Client: A glutamate on one strand of my target sits among positively charged side chains from my antibody Fv. The target is a Gammaproteobacteria protein containing a transcription elongation factor GreA/GreB C-terminal domain.

Its sequence is: MYRKKQLREIDRRIRYLVKRLEVVKAVDKKPADQSRIFFGAWVELEDLDAGGIEVYRLVGADEIDIDRGWISVDSPMAKALLKKQEGDEVIVSRPKGETCFEVSRVSYDPF

The starting Fv is: VH: EVQLQQSGAELVKAGASVKLSCPASGLSIYTSRIHWVKQRPEQGLEWIGRIYAKRGKVKFDPKFQGKATITADTSSNTAYLQLSSLTSEDTAVYYCARQRGVIIDYWGQGTTLTVSS VL: DIQMTQSSSSFSVSLGDRVTITCKATEDIKKYVAWYQQKPGSAPRLLISGASTLHTGVPSRFSGSGSGKDYTLSITSLQTEDVATYYCQQYNSAARTFGGGTKLEIK

The predicted pose of the binder on its target:
Amino acid sequence: MYRKKQLREIDRRIRYLVKRLEVVKAVDKKPADQSRIFFGAWVELEDLDAGGIEVYRLVGADEIDIDRGWISVDSPMAKALLKKQEGDEVIVSRPKGETCFEVSRVSYDPF
Amino acid sequence: EVQLQQSGAELVKAGASVKLSCPASGLSIYTSRIHWVKQRPEQGLEWIGRIYAKRGKVKFDPKFQGKATITADTSSNTAYLQLSSLTSEDTAVYYCARQRGVIIDYWGQGTTLTVSS
Amino acid sequence: DIQMTQSSSSFSVSLGDRVTITCKATEDIKKYVAWYQQKPGSAPRLLISGASTLHTGVPSRFSGSGSGKDYTLSITSLQTEDVATYYCQQYNSAARTFGGGTKLEIK
Repeated sequence: MYRKKQLREIDRRIRYLVKRLEVVKAVDKKPADQSRIFFGAWVELEDLDAGGIEVYRLVGADEIDIDRGWISVDSPMAKALLKKQEGDEVIVSRPKGETCFEVSRVSYDPF
Repeated sequence: EVQLQQSGAELVKAGASVKLSCPASGLSIYTSRIHWVKQRPEQGLEWIGRIYAKRGKVKFDPKFQGKATITADTSSNTAYLQLSSLTSEDTAVYYCARQRGVIIDYWGQGTTLTVSS
Repeated sequence: DIQMTQSSSSFSVSLGDRVTITCKATEDIKKYVAWYQQKPGSAPRLLISGASTLHTGVPSRFSGSGSGKDYTLSITSLQTEDVATYYCQQYNSAARTFGGGTKLEIK
């Protein structure tokens, strides 16, 4: 005679383990096409107008670190970069106006 | 195979203008960033500027504003450097060079410009 | 503007020497430095990019290192074909500023 309470506790534990497994998969799994920019990428850009180099890493909202160049995957910069590869040009609206970049490197390891 | 086929020498009078050519093969001038670099006799390398024809962007070292004009003709696949109001200070070898990624990785053989009085 | 200084304009060297050429930037250039070799009458040739990455076809006796403002090019076991002028170049900014060059001369 098992109670509904014990079954609910088992369900909560299963949901926790599944969620934890998905987090582990996401952190460890590199994309199949590492030449393109996805979540977790390190990206080097050349500003085609001003000529400077900028480096970013695309991360989740809980991992943002402006000093290290870790930007949200939902940011305007990251949205413009997603699925791009080396040699692609991207245009981003920034507070100072539109900036055109070329993607010079993409990696899933730190530069 | 990439080639930047600069002419070997130019002799021009002071006060005139000259247009140096950088015909390319094995690369597209339209999609490439092409740099120009000056080297006076027995001197170091001076960056003049860069053109990216696809975006219509030209960037110069401030020293060359008003002196140099950088253009490209995509139909002939040729980059150009024009120098105005020539003086003896303009006597130099002028290189065109290709950028790949963020690196200048290939140089033409240079054109020797001699400015006579 | 970022200025690049090569403190020595020339070195007198012997075959087989280890040679170290230095380059200093006026600000942190984040390892965005290239090294070029130029022989008399020839165009410059890329040796190293990213402070330490050897360009394809460059002999392994060449190496680069450095960070921040201070960078070096090293040649181990100098050979006759290494007698040339060496330039550093920063590419951290649009202006591709070169150092003044360091000429190697056989003594």

Consultant: That is Glu46, which forms salt bridges with H:Arg33, H:Arg50 and L:Arg96. H: and L: mark the binder's heavy and light chains, each numbered sequentially, and unprefixed residues are the target's. Every structure and binding outcome here is a computed prediction, with no assay behind it.

Client: The first trial is H:p.Tyr52Arg + H:p.Lys57Tyr, in CDR-H2. The tyrosine lies against Leu48 and hydrogen-bonds to Glu89, and the lysine pairs with Asp49. Does this weaken or strengthen association?

Consultant: It weakens the predicted association greatly, so the starting design stays. No reliable binding arrangement emerges, which leaves the cause uncertain.

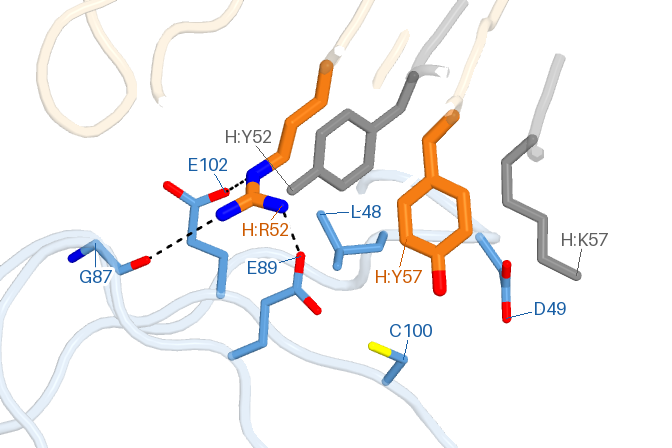
H:p.Tyr52Arg + H:p.Lys57Tyr near target Leu48, Asp49 and Glu89, with old side chains gray, new ones orange and target residues blue. Each close-up shows one of several predicted models, with close polar atoms joined by dashes; the text goes by what most predictions agree on, which may be fewer bonds.

Client: Take H:p.Arg33Lys + H:p.Lys57Ile. The CDR-H1 arginine bridges Glu46 and Glu102 and touches Leu48, while the lysine pairs with Asp49. Is the hold on the target reduced?

Consultant: No, the predicted hold becomes firmer, and this is now the best design so far. H:Lys33 keeps the bridge to Glu102, and H:Ile57 rests on Leu48. H:Arg55 switches from Asp49 to Glu89, and H:Lys59 gains a hydrogen bond to the Asp49 backbone. Hydrophobic cover for Leu48 may help, but neither mutation can be credited separately.

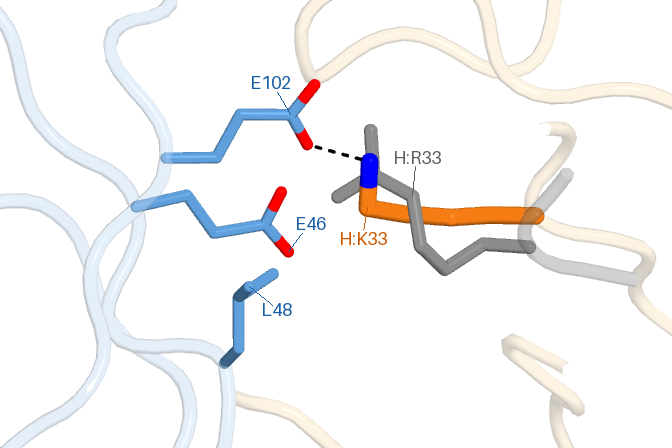
H:p.Arg33Lys beside target Glu46, Leu48 and Glu102.

Client: In CDR-L3, L:Tyr91 sits against Ile53, and L:Asn92 grazes Gly52 and Ile53. How does L:p.Tyr91Asp + L:p.Asn92Arg compare with the best design so far?

Consultant: It matches it closely in predicted affinity and is not kept. The aspartate hardly reaches Ile53, but the arginine lies along that residue and hydrogen-bonds to its backbone, perhaps making up the loss.

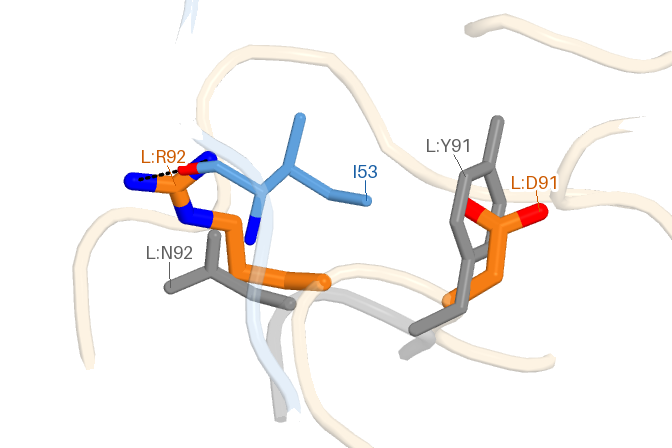
L:p.Tyr91Asp + L:p.Asn92Arg beside target Ile53.

Client: H:Lys54 and H:Arg55 both form salt bridges with Glu89. State whether H:p.Lys54His + H:p.Arg55Tyr is favourable for binding.

Consultant: Strongly unfavourable, by prediction. The histidine finds no lasting contact, and the tyrosine leans on Leu48 and Glu89 without a charge to offer. H:Tyr52 also trades its hydrogen bond to Glu89 for one to Glu102. Leaving Glu89 without positive partners is the likely cost.

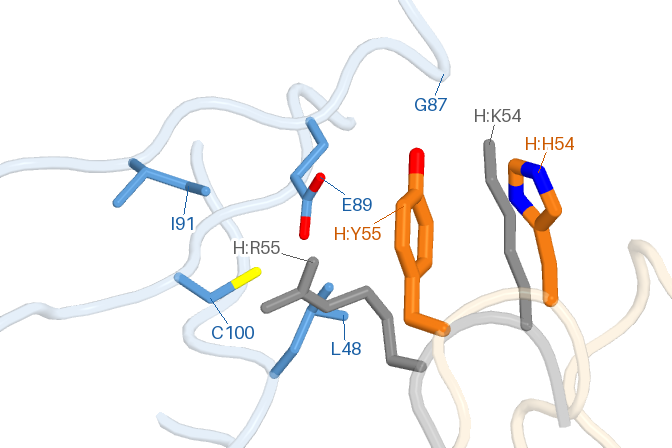
H:p.Lys54His + H:p.Arg55Tyr near target Leu48, Glu89 and Cys100.

Client: H:Gly101 in CDR-H3 only brushes Glu46, whereas L:Arg96 bridges to it. Is complex formation favoured or disfavoured by H:p.Gly101Asn + L:p.Arg96Asn?

Consultant: Neither, as modelled, so the design is unchanged. H:Asn101 skims Glu46, Glu86 and Ser104, and L:Asn96 makes no stable contact. The lost bridge seems dispensable, possibly because H:Arg50 still serves Glu46.

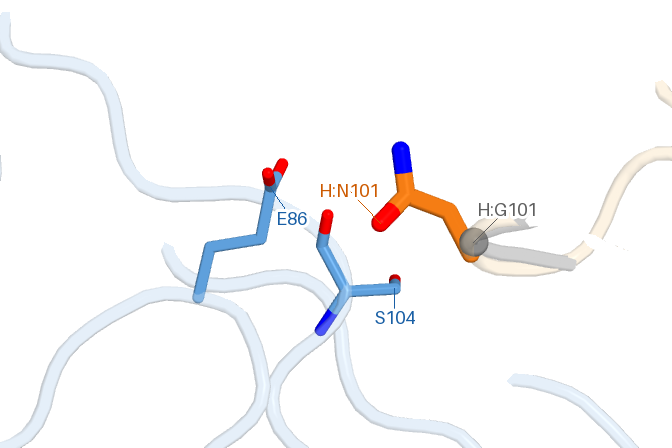
H:p.Gly101Asn near target Glu86 and Ser104.

Client: H:Lys59 touches Asp49 and bonds to its backbone, and L:Ser93 grazes Gly51 and Gly52. Does H:p.Lys59Arg + L:p.Ser93Asp weaken or strengthen association?

Consultant: It is predicted to do neither, and is set aside. Both new residues repeat the old contacts. Arginine can donate a hydrogen bond to backbone just as lysine does, which probably makes that swap easy.

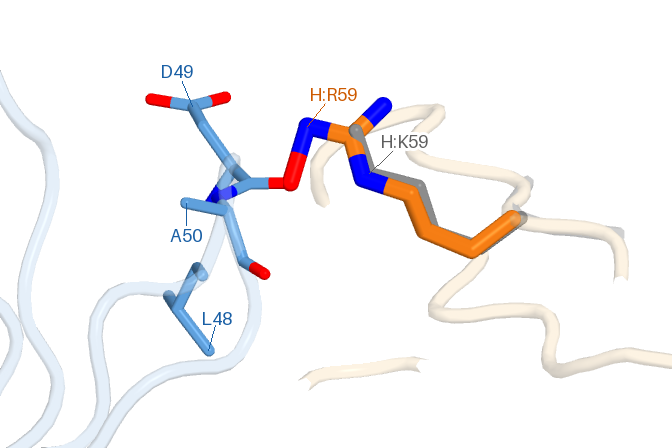
H:p.Lys59Arg beside target Leu48, Asp49 and Ala50.

Client: H:Arg50 pairs with Glu46, and L:Tyr32 in CDR-L1 rests on Ile53. Does H:p.Arg50Ser + L:p.Tyr32Asp loosen the hold?

Consultant: Yes, the predicted hold is reduced. The serine loses touch with the target, and the aspartate scarcely meets Ile53. H:Lys33 picks up Glu46, but the bridges from L:Arg96 to Glu46 and H:Lys54 to Glu89 disappear. Removing positive charge and adding negative charge probably suits this acidic surface poorly.

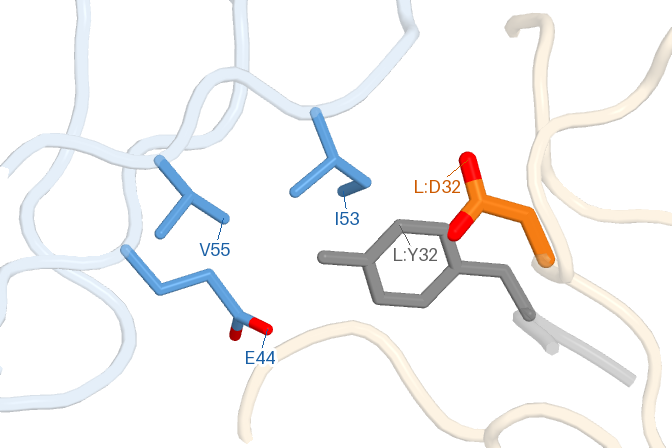
L:p.Tyr32Asp near target Glu44, Ile53 and Val55.

Client: H:Lys33 bridges to Glu102, and H:Arg55 to Glu89. How does H:p.Lys33Arg + H:p.Arg55Lys compare in affinity?

Consultant: It falls far short of the best design so far in the prediction, with no dependable placement on the target. Both mutations preserve charge, so side-chain shape may matter, but there are no contacts to show how.

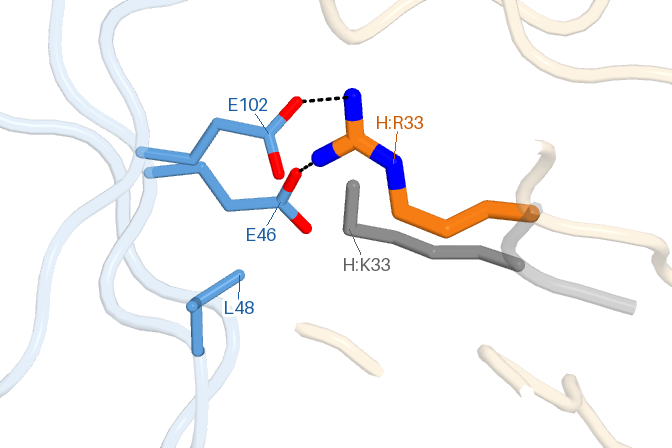
H:p.Lys33Arg near target Glu46, Leu48 and Glu102.

Client: State whether H:p.Arg55Lys + L:p.Tyr91Phe is favourable. The old residues meet Glu89 and Ile53 respectively.

Consultant: Unfavourable, as computed. The phenylalanine still covers Ile53, and the lysine still bridges to Glu89 but no longer lies against it. Glu89 also loses its bonds to H:Tyr52 and H:Lys54. Arginine's broad, flat end may support that network better, though the missing tyrosine hydroxyl could contribute.

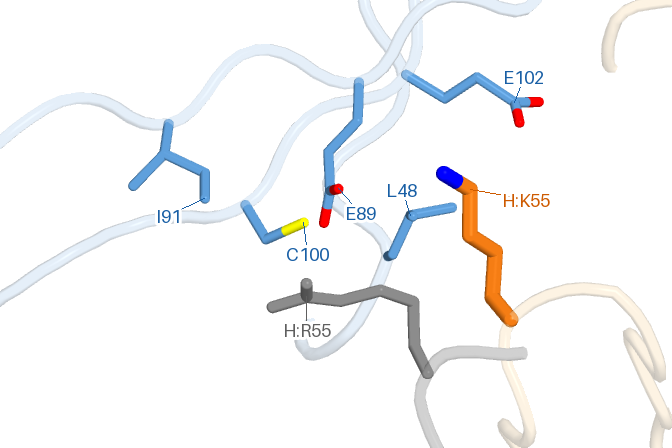
H:p.Arg55Lys near target Leu48, Glu89 and Cys100.

Client: H:Lys59 holds the Asp49 backbone, and L:Tyr32 covers Ile53. Does H:p.Lys59Arg + L:p.Tyr32Leu favour complex formation?

Consultant: It is strongly disfavoured in the prediction. The arginine bonds to the backbone of Asp49 and Ala50. The leucine still meets Ile53, but L:Tyr91 loses its contact there. Since H:Arg59 is tolerated alongside L:Asp93, suspicion falls on the loss of the aromatic ring.

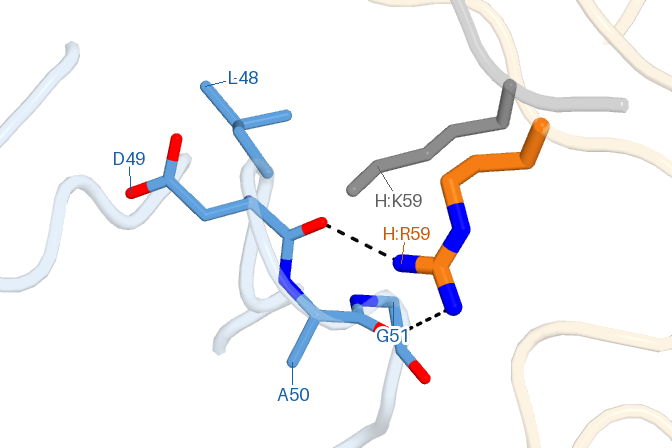
H:p.Lys59Arg near target Asp49, Ala50 and Gly51.

Client: Consider H:p.Lys33Arg + H:p.Arg55Ser, replacing residues that bridge to Glu102 and Glu89. Is association weaker or stronger?

Consultant: Much weaker, by prediction, and no trustworthy arrangement is found. Serine is short and uncharged, so it could hardly replace that bridge, but the returning H:Arg33 may share the blame.

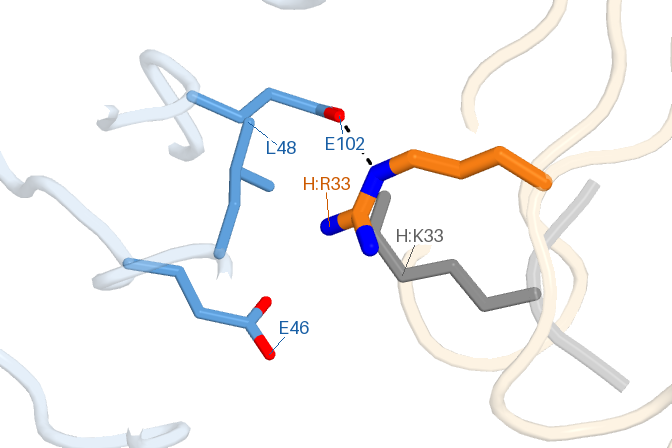
H:p.Lys33Arg shown with target Glu46, Leu48 and Glu102.

Client: L:Ala94 only skims the loop-to-strand stretch of Ala50, Gly51 and Gly52, and L:Arg96 pairs with Glu46. Does L:p.Ala94Leu + L:p.Arg96Thr reduce the hold?

Consultant: No, the modelled hold is firmer, and this becomes the best design so far. The leucine settles on Gly51, whose lack of a side chain leaves backbone open to cover. The threonine makes no persistent contact, and H:Lys33 gains a bridge to Glu46. Closer packing, less crowding of positive charges, or both could explain the gain.

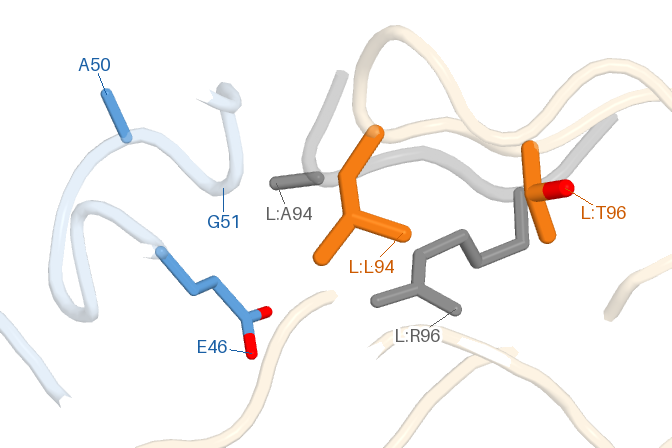
L:p.Ala94Leu + L:p.Arg96Thr near target Glu46, Ala50 and Gly51.

Client: H:Arg55 now touches Cys100 as well as bridging to Glu89, and L:Tyr32 bonds to Glu44 while covering Ile53. How does H:p.Arg55Ile + L:p.Tyr32Lys compare?

Consultant: Its predicted affinity falls far short. The isoleucine just grazes Leu48 and Glu89, and the lysine pairs with Glu44 but leaves Ile53. The new salt bridge apparently cannot repay the lost bridge and packing.

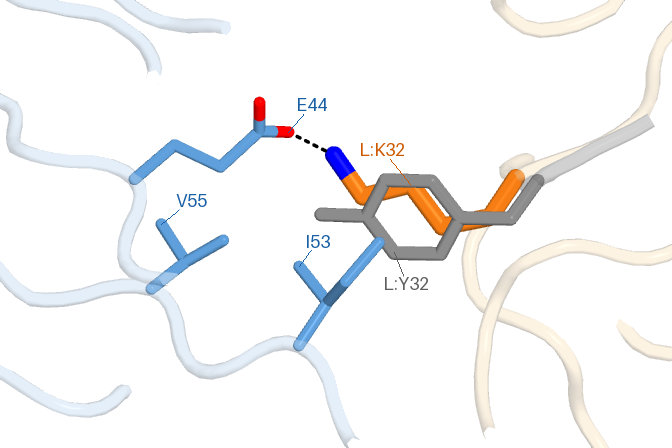
L:p.Tyr32Lys near target Glu44, Ile53 and Val55.

Client: L:Leu94 sits on Gly51, and L:Thr96 has no regular partner. State whether L:p.Leu94Phe + L:p.Thr96Arg is favourable.

Consultant: It is predicted to be unfavourable. The phenylalanine only brushes Ala50 to Gly52. The arginine regains Glu46 while H:Lys33 loses it, and L:Tyr32 loses its bond to Glu44. The basic residues may compete for Glu46, and the rigid ring may fit less well than leucine.

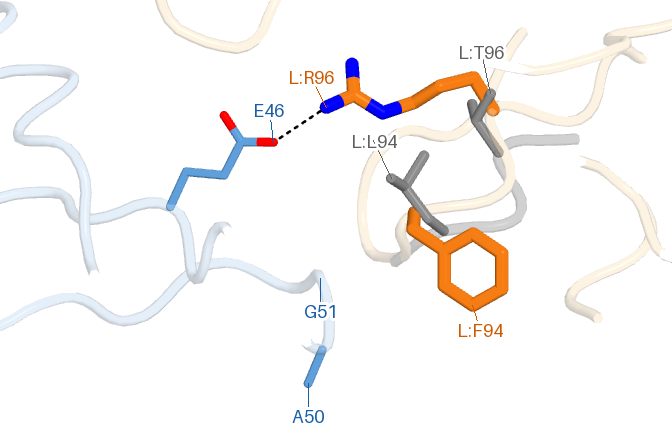
L:p.Leu94Phe + L:p.Thr96Arg near target Glu46, Ala50 and Gly51.

Client: H:Tyr52 lies against Leu48 and Glu89 and hydrogen-bonds to Glu89 and Glu102, while L:Ser93 grazes Gly51. Is complex formation favoured by H:p.Tyr52Pro + L:p.Ser93Leu?

Consultant: It is heavily disfavoured, as modelled. The proline keeps no firm contact, and the leucine merely brushes Gly52. H:Lys54 lets go of Glu89, and H:Ile57 of Leu48. Proline lacks the aromatic ring and hydroxyl and may distort CDR-H2, making it the likelier cause.

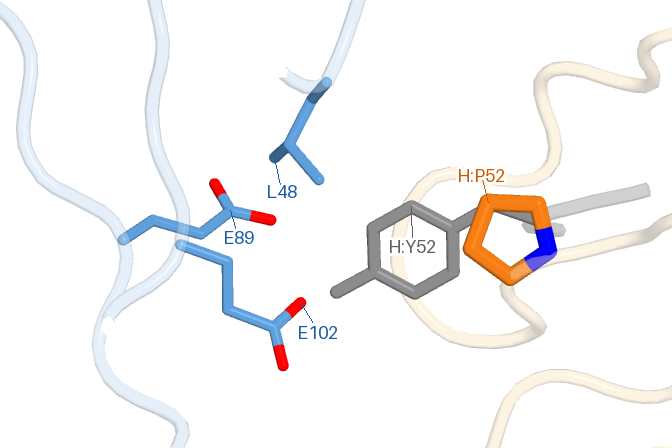
H:p.Tyr52Pro near target Leu48, Glu89 and Glu102.

Client: Which design comes out best overall?

Consultant: The one carrying H:p.Arg33Lys + H:p.Lys57Ile + L:p.Ala94Leu + L:p.Arg96Thr. It is predicted to bind far better than the start, with a confidently modelled interface.

Its sequence is: VH: EVQLQQSGAELVKAGASVKLSCPASGLSIYTSKIHWVKQRPEQGLEWIGRIYAKRGIVKFDPKFQGKATITADTSSNTAYLQLSSLTSEDTAVYYCARQRGVIIDYWGQGTTLTVSS VL: DIQMTQSSSSFSVSLGDRVTITCKATEDIKKYVAWYQQKPGSAPRLLISGASTLHTGVPSRFSGSGSGKDYTLSITSLQTEDVATYYCQQYNSLATTFGGGTKLEIK

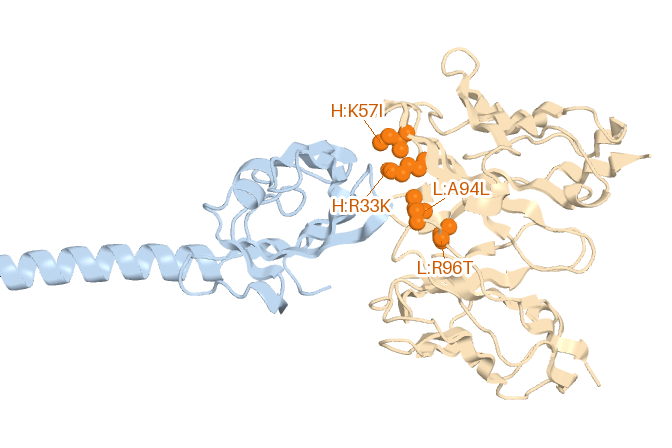
The whole final complex, with the target pale blue, the binder pale orange and side chains that differ from the start as orange spheres.

Client: What does this target want from a binder?

Consultant: The predictions favour well-placed positive charges against its glutamates: H:Lys33 for Glu46 and Glu102, H:Arg50 for Glu46, and H:Lys54 and H:Arg55 for Glu89. H:Gln99 adds a hydrogen bond to Glu46, and either lysine or arginine at H:59 can hold the Asp49 backbone.

They also favour tyrosines that combine packing with hydrogen bonding, H:Tyr52 between Leu48, Glu89 and Glu102, and L:Tyr32 between Ile53 and Glu44. Aliphatic side chains complete the surface, with H:Ile57 on Leu48, H:Val102 on Ile53 and L:Leu94 on Gly51, while L:96 can be small and neutral.

Avoid replacing H:Arg55, H:Tyr52 or L:Tyr32, since every variant that does so is predicted to bind worse, and do not assume that another salt bridge to Glu46 helps. Because all the mutations come in pairs, each single-position preference remains an inference.